User: The target is an antibiotic biosynthesis monooxygenase from Rhodospirillales: MSHRAIVFRAECKPEFRADFIARAQRHAAVVRSEPGCIRCDVLVPVEDGNVIFLYELFDDEAALKAHSEMPYMPGWREDIAPMVITRDATFTIVTND

The starting antibody Fv, numbered sequentially along each chain, is: VH: QVQLVQSGAEVKKPGASVKVSCKAFGYTFTSYIIHWVRQAPGQGLEWVGWIYPHIGLANYAQKFQGRVTMTRDTSISTAYMELSRLRSDDTAVYYCARFDSHDAIFDIWGQGTMVTVSS VL: DIQMTQSPSSVSASVGDRVTIACRASESVSNILNWYQQRPGKAPQLLIYAANKLHSGVPSRFSGSGSGTDFTLTINSLQPEDFATYYCQQQDSRYLTFGGGTKLEIK

Folding the sequences together gives this model.
């Protein structure tokens, strides 16, 4: 089956940019421990900016579903809520694997 | 009064299997990942793997892949670690530990279970 | 796997001394580095998390520092209860790893 990816986009409040990145790095480290996680990256813009991305890649739909049910997902959402102006998750299917 | 209580000491022969239990008290068992860590006599800590009780998903250290199975019974709030094809160098104290994913720490540890493998 | 190397493997010290324990990772481990204390016959207990944050109830004589690959645990003014074994631990990869431990002995 095809790999599944999440493209997560967060526009951070300027005063919380560094805190968001640090929290996202801690989250990504825990996500990478999932058997079905291929990679989980925290991406910063090449130019100075407050829009931060996470790229999260999973083996298949079942791996993505298991990820969505992990116990650290609510705490992650709760912790970042005061740090961001907007956030959005786009669920995608990888077409070239 | 959050605690993890493990089963008693075991003596096994090489080639046998052992199943250690870890019963949770004072918190919602299905809400936390449980890790297993072992320590051979006079040696350091070695991570074995984890299980998430809610969905039964487990992740094992490479060294133990194929010999360890982690399971749980949510009706009695108990996690299990079974290690097969035992060798003398599997002699160790086996700990279960609750993972607090907010800070990525082991905040509660069981008392440990001594498993002795000898002929 | 990320290998964690602790040094020294043991140290002898007196009550009131200052001791520094080093932990080196084979690859960069952001700020996901924890320190545990283990007294003889007991399960480990958390001291420091996220490299430099003191766990609740831990005395202020303990401190952590470092980032990337090099980390230290410092104990200022050793107390009798501090004679134990100390482990660093990383949580920045699919597999968790501990340092080999540093045994702190009374001299």
């Amino acid at each position: 089956m095809s790999h599944r990816a999440i493209v997560f986009r967060a526009e951070c409040k300027p005063e919380f940019r560094a805190d968001f990145i640090a929290r996202a790095q801690r989250h990504a480290a825990v996500v990478r421990s999932e058997p079905g996680c291929i990679r989980c990256d925290v991406l910063v813009p090449v130019e100075d900016g407050n829009v931060i991305f996470l790229y999260e890649l999973f083996d298949d739909e079942a791996a993505l579903k298991a990820h969505s049910e992990m116990p650290y997902m609510p705490g992650w959402r709760e912790d970042i809520a005061p740090m961001v102006i907007t956030r959005d998750a786009t669920f995608t299917i990888v077409t070239n694997d | 009064q959050v605690q993890l209580v493990q089963s008693g000491a075991e003596v096994k022969k090489p080639g046998a299997s052992v199943k250690v239990s870890c019963k949770a008290f004072g918190y919602t068992f299905t809400s936390y990942i449980i890790h297993w860590v072992r320590q051979a006599p006079g040696q350091g800590l070695e991570w074995v793997g984890w299980i998430y009780p809610h969905i039964g998903l487990a992740n094992y250290a490479q060294k133990f892949q194929g010999r360890v199975t982690m399971t749980r019974d949510t009706s009695i709030s108990t996690a299990y670690m079974e290690l097969s094809r035992l060798r003398s160098d599997d002699t160790a104290v086996y700990y279960c530990a609750r993972f607090d994913s907010h800070d990525a720490i082991f905040d509660i540890w069981g008392q440990g279970t001594m498993v002795t493998v000898s002929s | 796997d990320i290998q964690m190397t602790q040094s020294p493997s043991s140290v002898s010290a007196s009550v009131g001394d200052r001791v520094t324990i080093a932990c080196r990772a084979s690859e960069s481990v952001s700020n996901i580095l924890n320190w545990y204390q283990q007294r003889p016959g007991k399960a480990p207990q958390l001291l420091i998390y996220a490299a430099n944050k003191l766990h609740s109830g831990v005395p202020s004589r303990f401190s952590g520092s470092g980032s990337g690959t090099d980390f230290t645990l410092t104990i200022n003014s050793l107390q009798p209860e501090d004679f134990a074994t100390y482990y660093c631990q990383q949580q920045d990869s699919r597999y968790l790893t501990f340092g080999g431990g540093t045994k702190l002995e009374i001299k």

Expert: Every structure and outcome here comes from computational prediction, not from laboratory measurement.

User: What do heavy Y52K and F99I do?

Expert: They are predicted to destabilize the complex strongly. Heavy Tyr52 originally lies against target Met70 and Pro71, and heavy Phe99 against target Val30. These nonpolar surfaces may prefer aromatic rings, but the variant has no reliable pose to interpret.

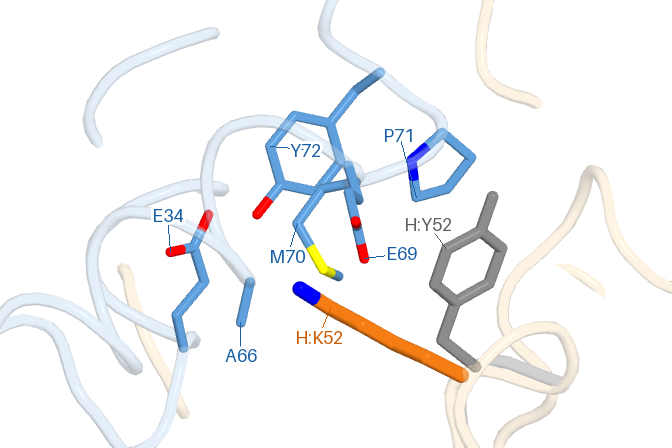
Heavy Y52K is overlaid on the earlier pose near target Met70 and Pro71, with the old side chain gray, the new orange and the target blue. These views use one predicted model apiece and draw its polar contacts as dashes; the text counts only contacts that most of the models share.

User: What about light R94L?

Expert: This is predicted to destabilize the complex. Light Arg94 rests on target Pro35 and hydrogen-bonds to its backbone, whereas leucine only contacts target Ser33. The target loop probably needs a hydrogen-bond donor here.

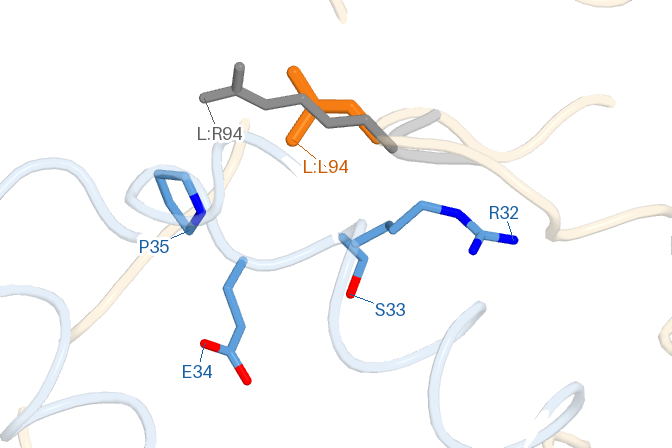
Light R94L is shown beside target Ser33 and Pro35.

User: And heavy A104L with light S30L and D92Y?

Expert: Together they are predicted to stabilize the complex greatly, and this variant becomes the working design. Heavy Leu104 covers target Arg26 and Val30, where alanine only grazed the valine. Light Leu30 gains a contact with target Gln25. Light Tyr92 trades a salt bridge to target Arg32 for packing and a backbone hydrogen bond. Fuller coverage of this helix may explain the gain, though no substitution can be credited alone.

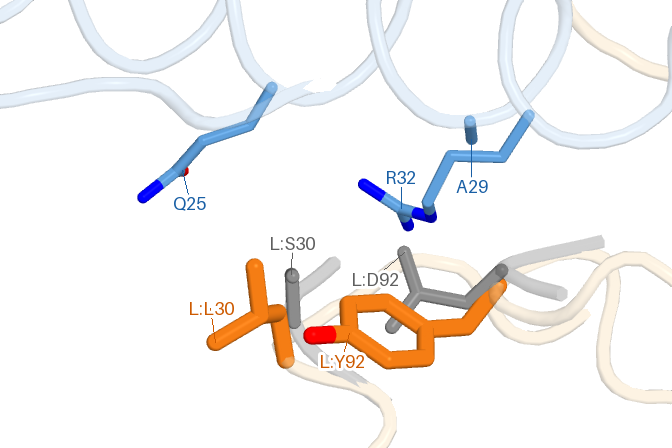
Light D92Y and S30L appear with target Gln25, Ala29 and Arg32.

User: From there, how do heavy W50P, I55K and S101R fare?

Expert: Strong destabilization is predicted. Heavy Trp50 spans target Ser33, Glu34, Pro35 and Met70, while proline loses them all and may distort its own strand. Heavy Lys55 gains a salt bridge to target Glu69 but leaves Ala66, and heavy Arg101 keeps serine's contact with target Tyr72.

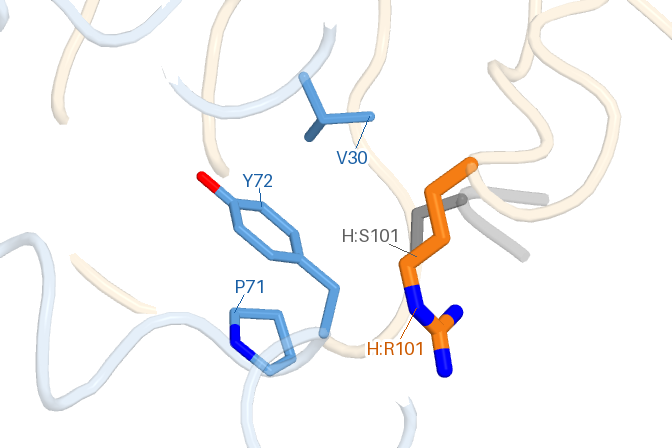
Heavy S101R is shown near target Val30, Pro71 and Tyr72.

User: What happens with heavy L57A and light N31D?

Expert: The pair is predicted to destabilize the complex. Alanine is too short to keep heavy Leu57's hydrophobic contacts with target Pro35 and Met70. That seems the likelier cause, since light position 31 has no lasting contact either way.

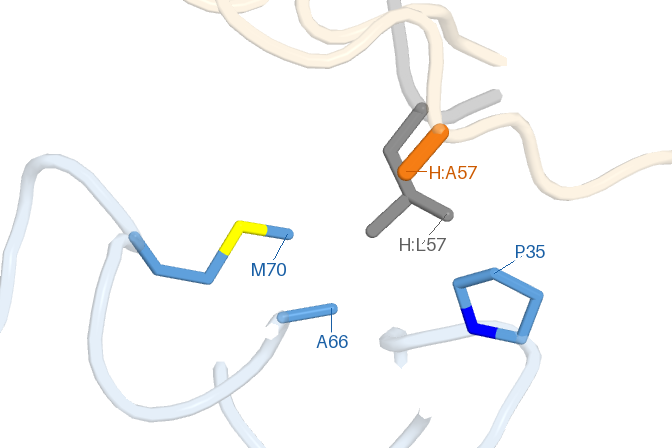
Heavy L57A appears with target Pro35, Ala66 and Met70.

User: How about heavy N59R and L104Q with light I32E?

Expert: They are predicted to destabilize the complex markedly. Locally, contacts grow: heavy Arg59 and Gln104 add hydrogen bonds to the backbones of target Glu34 and Arg26, respectively, and light Glu32 settles against target Arg26 and Ala29. However, the bonds from heavy His102 to target Asp79 and light Arg94 to target Pro35 disappear. Burying more polar groups may also be costly.

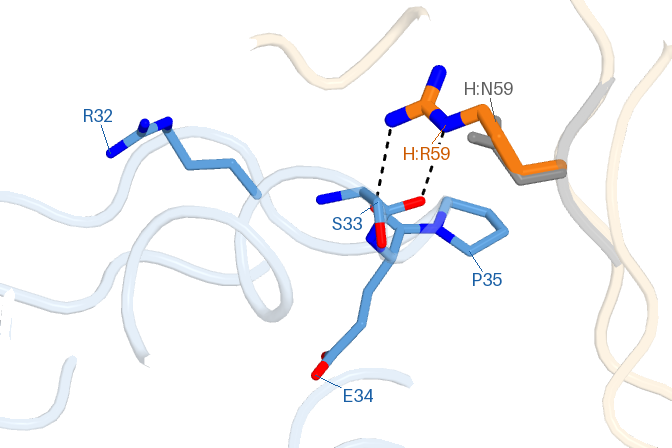
Heavy N59R is shown beside target Ser33, Glu34 and Pro35.

User: What do heavy W50K and light Q91H do?

Expert: They are predicted to stabilize the complex, and both join the working design. Heavy Lys50 replaces tryptophan's broad packing with hydrogen bonds to target Ser33's side chain and backbone. Heavy Tyr52 now bonds to that backbone too, and heavy His54 to the backbone of target Glu69. Light position 91 stays at the margin, so this polar network plausibly supplies the gain.

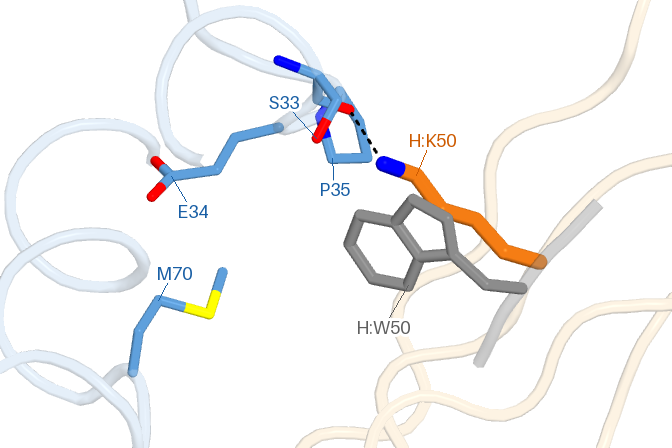
Heavy W50K appears with target Ser33, Glu34, Pro35 and Met70.

User: And light H55E?

Expert: Predicted stability is essentially unchanged, so the working design stays. Neither side chain makes steady contact with the target.

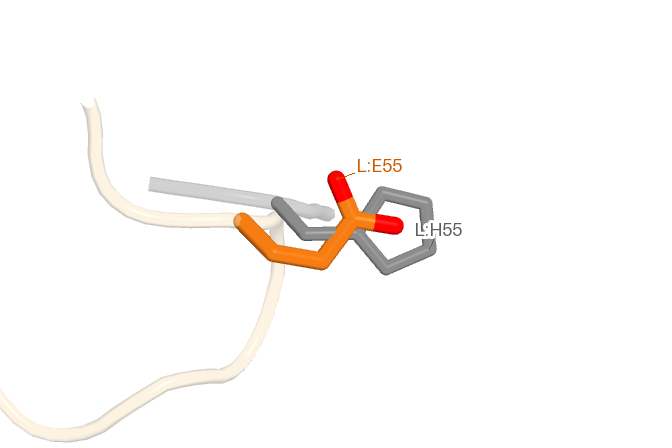
Light H55E is shown with no target residue close enough to draw.

User: What about light H91L?

Expert: The substitution is predicted to be about neutral and is not kept. Histidine brushes target Ala29 and Ser33, and leucine only Ala29, suggesting that this position contributes little.

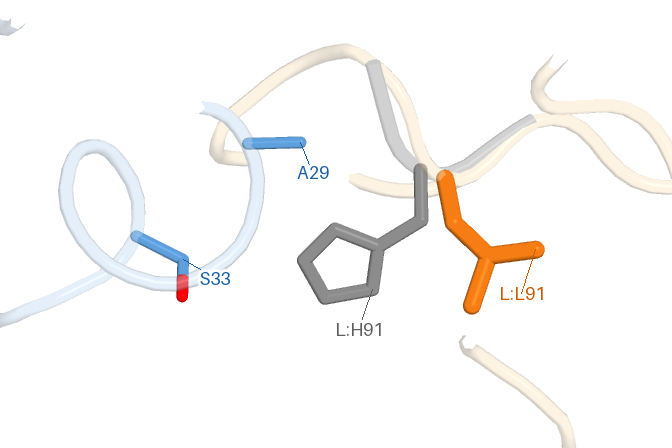
Light H91L appears near target Ala29 and Ser33.

User: How does light R94K fare?

Expert: It is predicted to stabilize the complex and is carried forward. In the working design, arginine hydrogen-bonds to the backbone of target Glu34 and Cys37. Lysine keeps both bonds, adds one to target Pro35 and lies against Arg32. Its compact ammonium group may fit better among the loop's carbonyls.

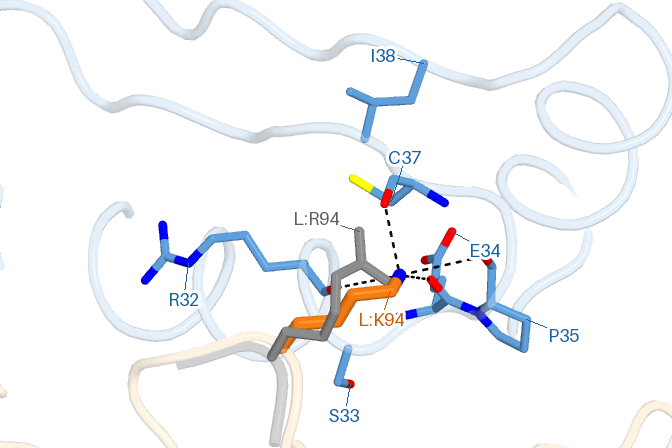
Light R94K is shown with target Arg32, Glu34, Pro35 and Cys37.

User: What follows from heavy H54G with light I32L and H55E?

Expert: The prediction is a large destabilization. Glycine gives up heavy His54's bond to the target Glu69 backbone and its packing against Met70 and Pro71, and may loosen the binder's loop. Light position 32 remains peripheral and light H55E was neutral alone, so the histidine's removal is the likeliest cause.

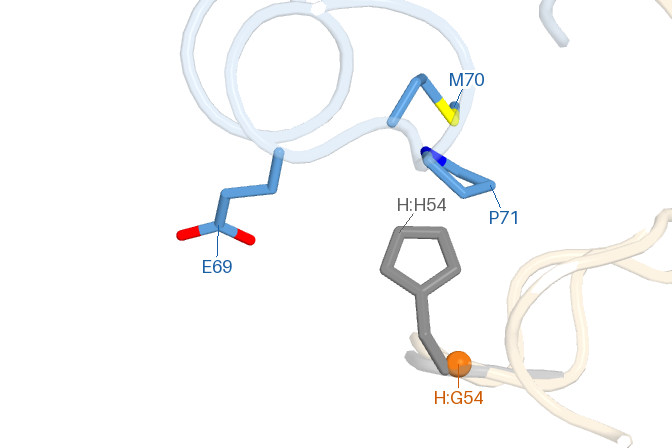
Heavy H54G appears beside target Glu69, Met70 and Pro71.

User: And heavy I55L with light Y92F?

Expert: The complex is predicted to be about as stable as before, and neither is adopted. Heavy Leu55 sits more firmly against target Ala66. Light Phe92 retains tyrosine's packing and backbone hydrogen bond with target Arg32, suggesting that the hydroxyl is dispensable.

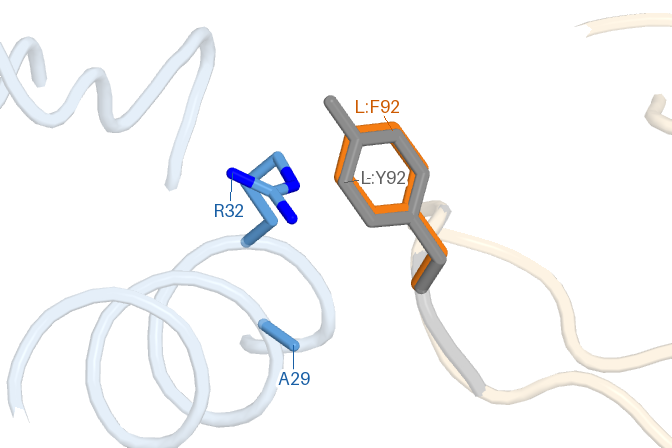
Light Y92F is shown with target Ala29 and Arg32.

User: What about heavy Y52V and L57F with light Y92R?

Expert: These are predicted to destabilize the complex severely. Heavy Val52 still reaches target Met70 but loses Pro35 and the Ser33 backbone bond. Heavy Phe57 adds contact with target Ala66, while heavy His54 loses its hydrogen bond. Light Arg92 puts a positive charge beside target Arg32, so repulsion probably compounds these losses.

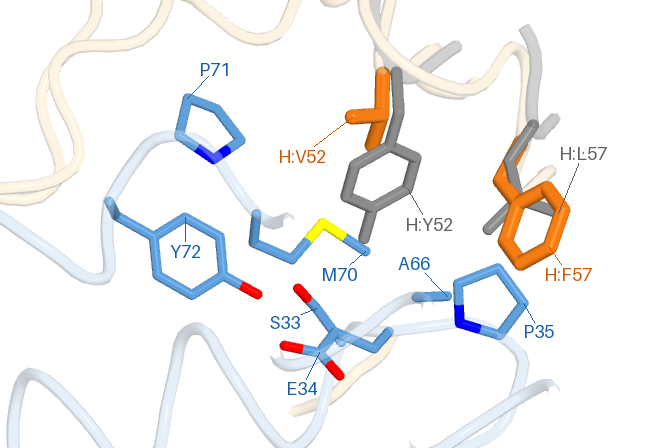
Heavy Y52V and L57F appear with target Ser33, Pro35, Ala66 and Met70.

User: How do heavy H102Y and light K94H fare?

Expert: Destabilization is predicted. Heavy Tyr102 keeps the backbone bond with target Arg26 and reaches Arg23, but loses histidine's bond to target Asp79. Light His94 bonds to the target backbone at Arg32 instead of along the Glu34 to Cys37 loop. Either loss could matter.

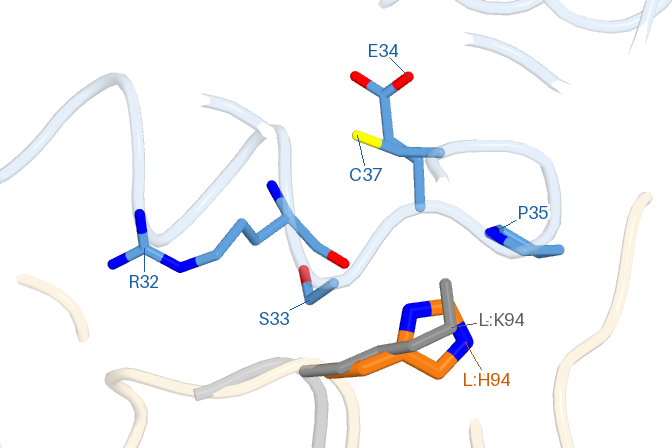
Light K94H is shown near target Arg32, Glu34, Pro35 and Cys37.

User: What do heavy Y52L and L57I do?

Expert: They are predicted to destabilize the complex greatly. Heavy Leu52 preserves packing with target Pro35 and Met70 but cannot bond to Ser33. Heavy Ile57 adds target Gly36 and Ala63 to its contacts, while heavy Lys50 and His54 each lose hydrogen bonding. Extra nonpolar contact apparently cannot replace that network.

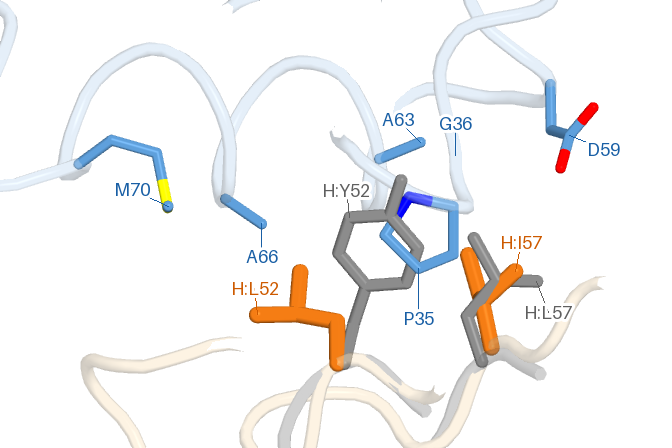
Heavy Y52L and L57I appear near target Pro35, Gly36, Ala63 and Met70, with the old binder overlaid on the new pose.

User: And heavy K50W with light Y92I and S93T?

Expert: This combination is predicted to destabilize the complex. Heavy Trp50 regains its broad packing, but the hydrogen bonds from heavy Lys50, Tyr52 and His54 vanish. Light Ile92 keeps the backbone bond with target Arg32 without the ring's packing, and light position 93 stays out of contact. The result fits a preference for heavy Lys50 without isolating it.

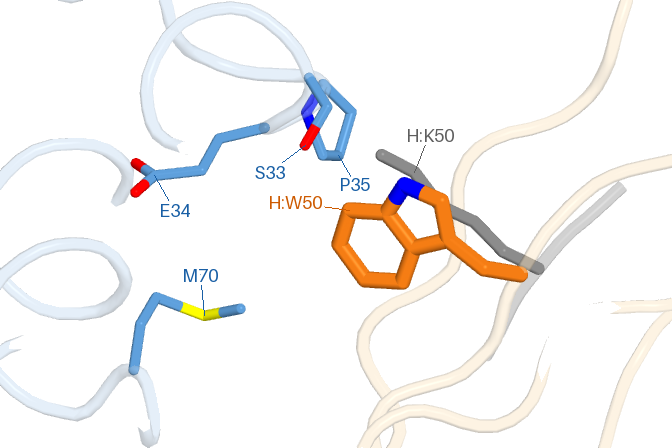
Heavy K50W is shown with target Ser33, Glu34, Pro35 and Met70.

User: What about heavy S101I?

Expert: A large destabilization is predicted. Serine and isoleucine both contact target Val30 and Tyr72, so the contacts do not explain it. The space may be too tight for a larger side chain, which would also fit the earlier variant containing heavy Arg101.

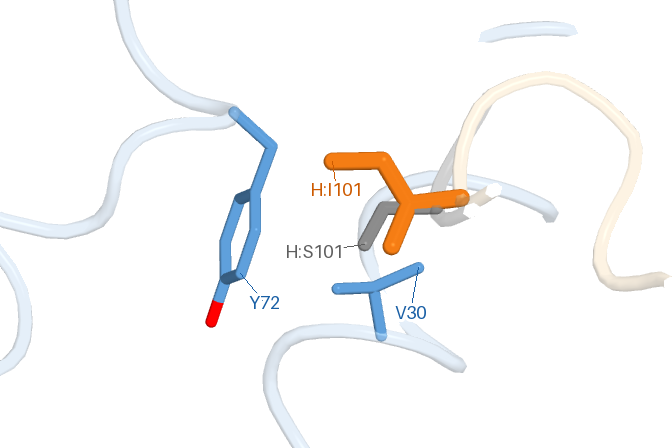
Heavy S101I appears beside target Val30 and Tyr72.

User: What happens with heavy H102Y and light Y92D?

Expert: The pair is predicted to destabilize the complex. Heavy Tyr102 again exchanges the bond to target Asp79 for contact with Arg23. Light Asp92 recovers its salt bridge to target Arg32 but gives up the packing and backbone bond. Charge pairing apparently does not offset the combined losses.

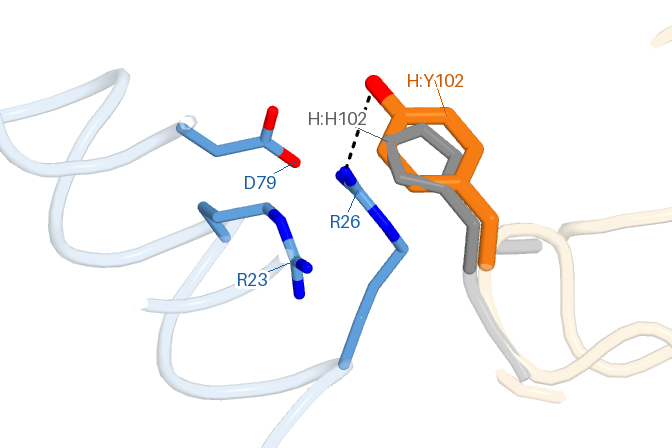
Heavy H102Y is shown with target Arg23, Arg26 and Asp79.

User: Which design is best overall, and what does this target want?

Expert: The best carries heavy W50K and A104L with light S30L, Q91H, D92Y and R94K, and its complex is predicted to be far more stable than the starting one: VH: QVQLVQSGAEVKKPGASVKVSCKAFGYTFTSYIIHWVRQAPGQGLEWVGKIYPHIGLANYAQKFQGRVTMTRDTSISTAYMELSRLRSDDTAVYYCARFDSHDLIFDIWGQGTMVTVSS VL: DIQMTQSPSSVSASVGDRVTIACRASESVLNILNWYQQRPGKAPQLLIYAANKLHSGVPSRFSGSGSGTDFTLTINSLQPEDFATYYCQQHYSKYLTFGGGTKLEIK

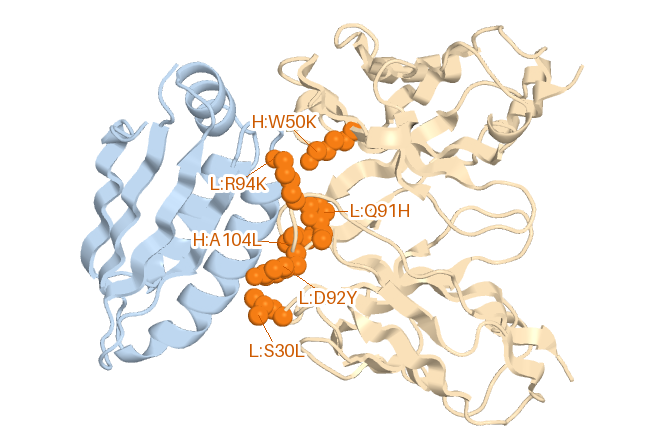
The whole final complex shows the target in pale blue and the binder in pale orange, with side chains that differ from the start as orange spheres.

The predictions favor hydrogen-bond donors facing target Ser33 through Cys37. Light Lys94 has the most direct support, while the case for heavy Lys50 and Tyr52 rests on combined substitutions. So does that for heavy His54 and His102, which bond to the target's Glu69 backbone and Asp79.

Around these bonds, they favor nonpolar packing: heavy Leu57 on target Pro35, heavy Leu104 and light Leu30 along the target helix from Gln25 to Val30, and an aromatic ring at light position 92 against target Arg32. Heavy position 101 is best left as serine.

They disfavor bulk at heavy position 101, positive charge at light position 92, trimming heavy positions 54 or 57, and trading the hydrogen-bond donors for hydrophobic contact.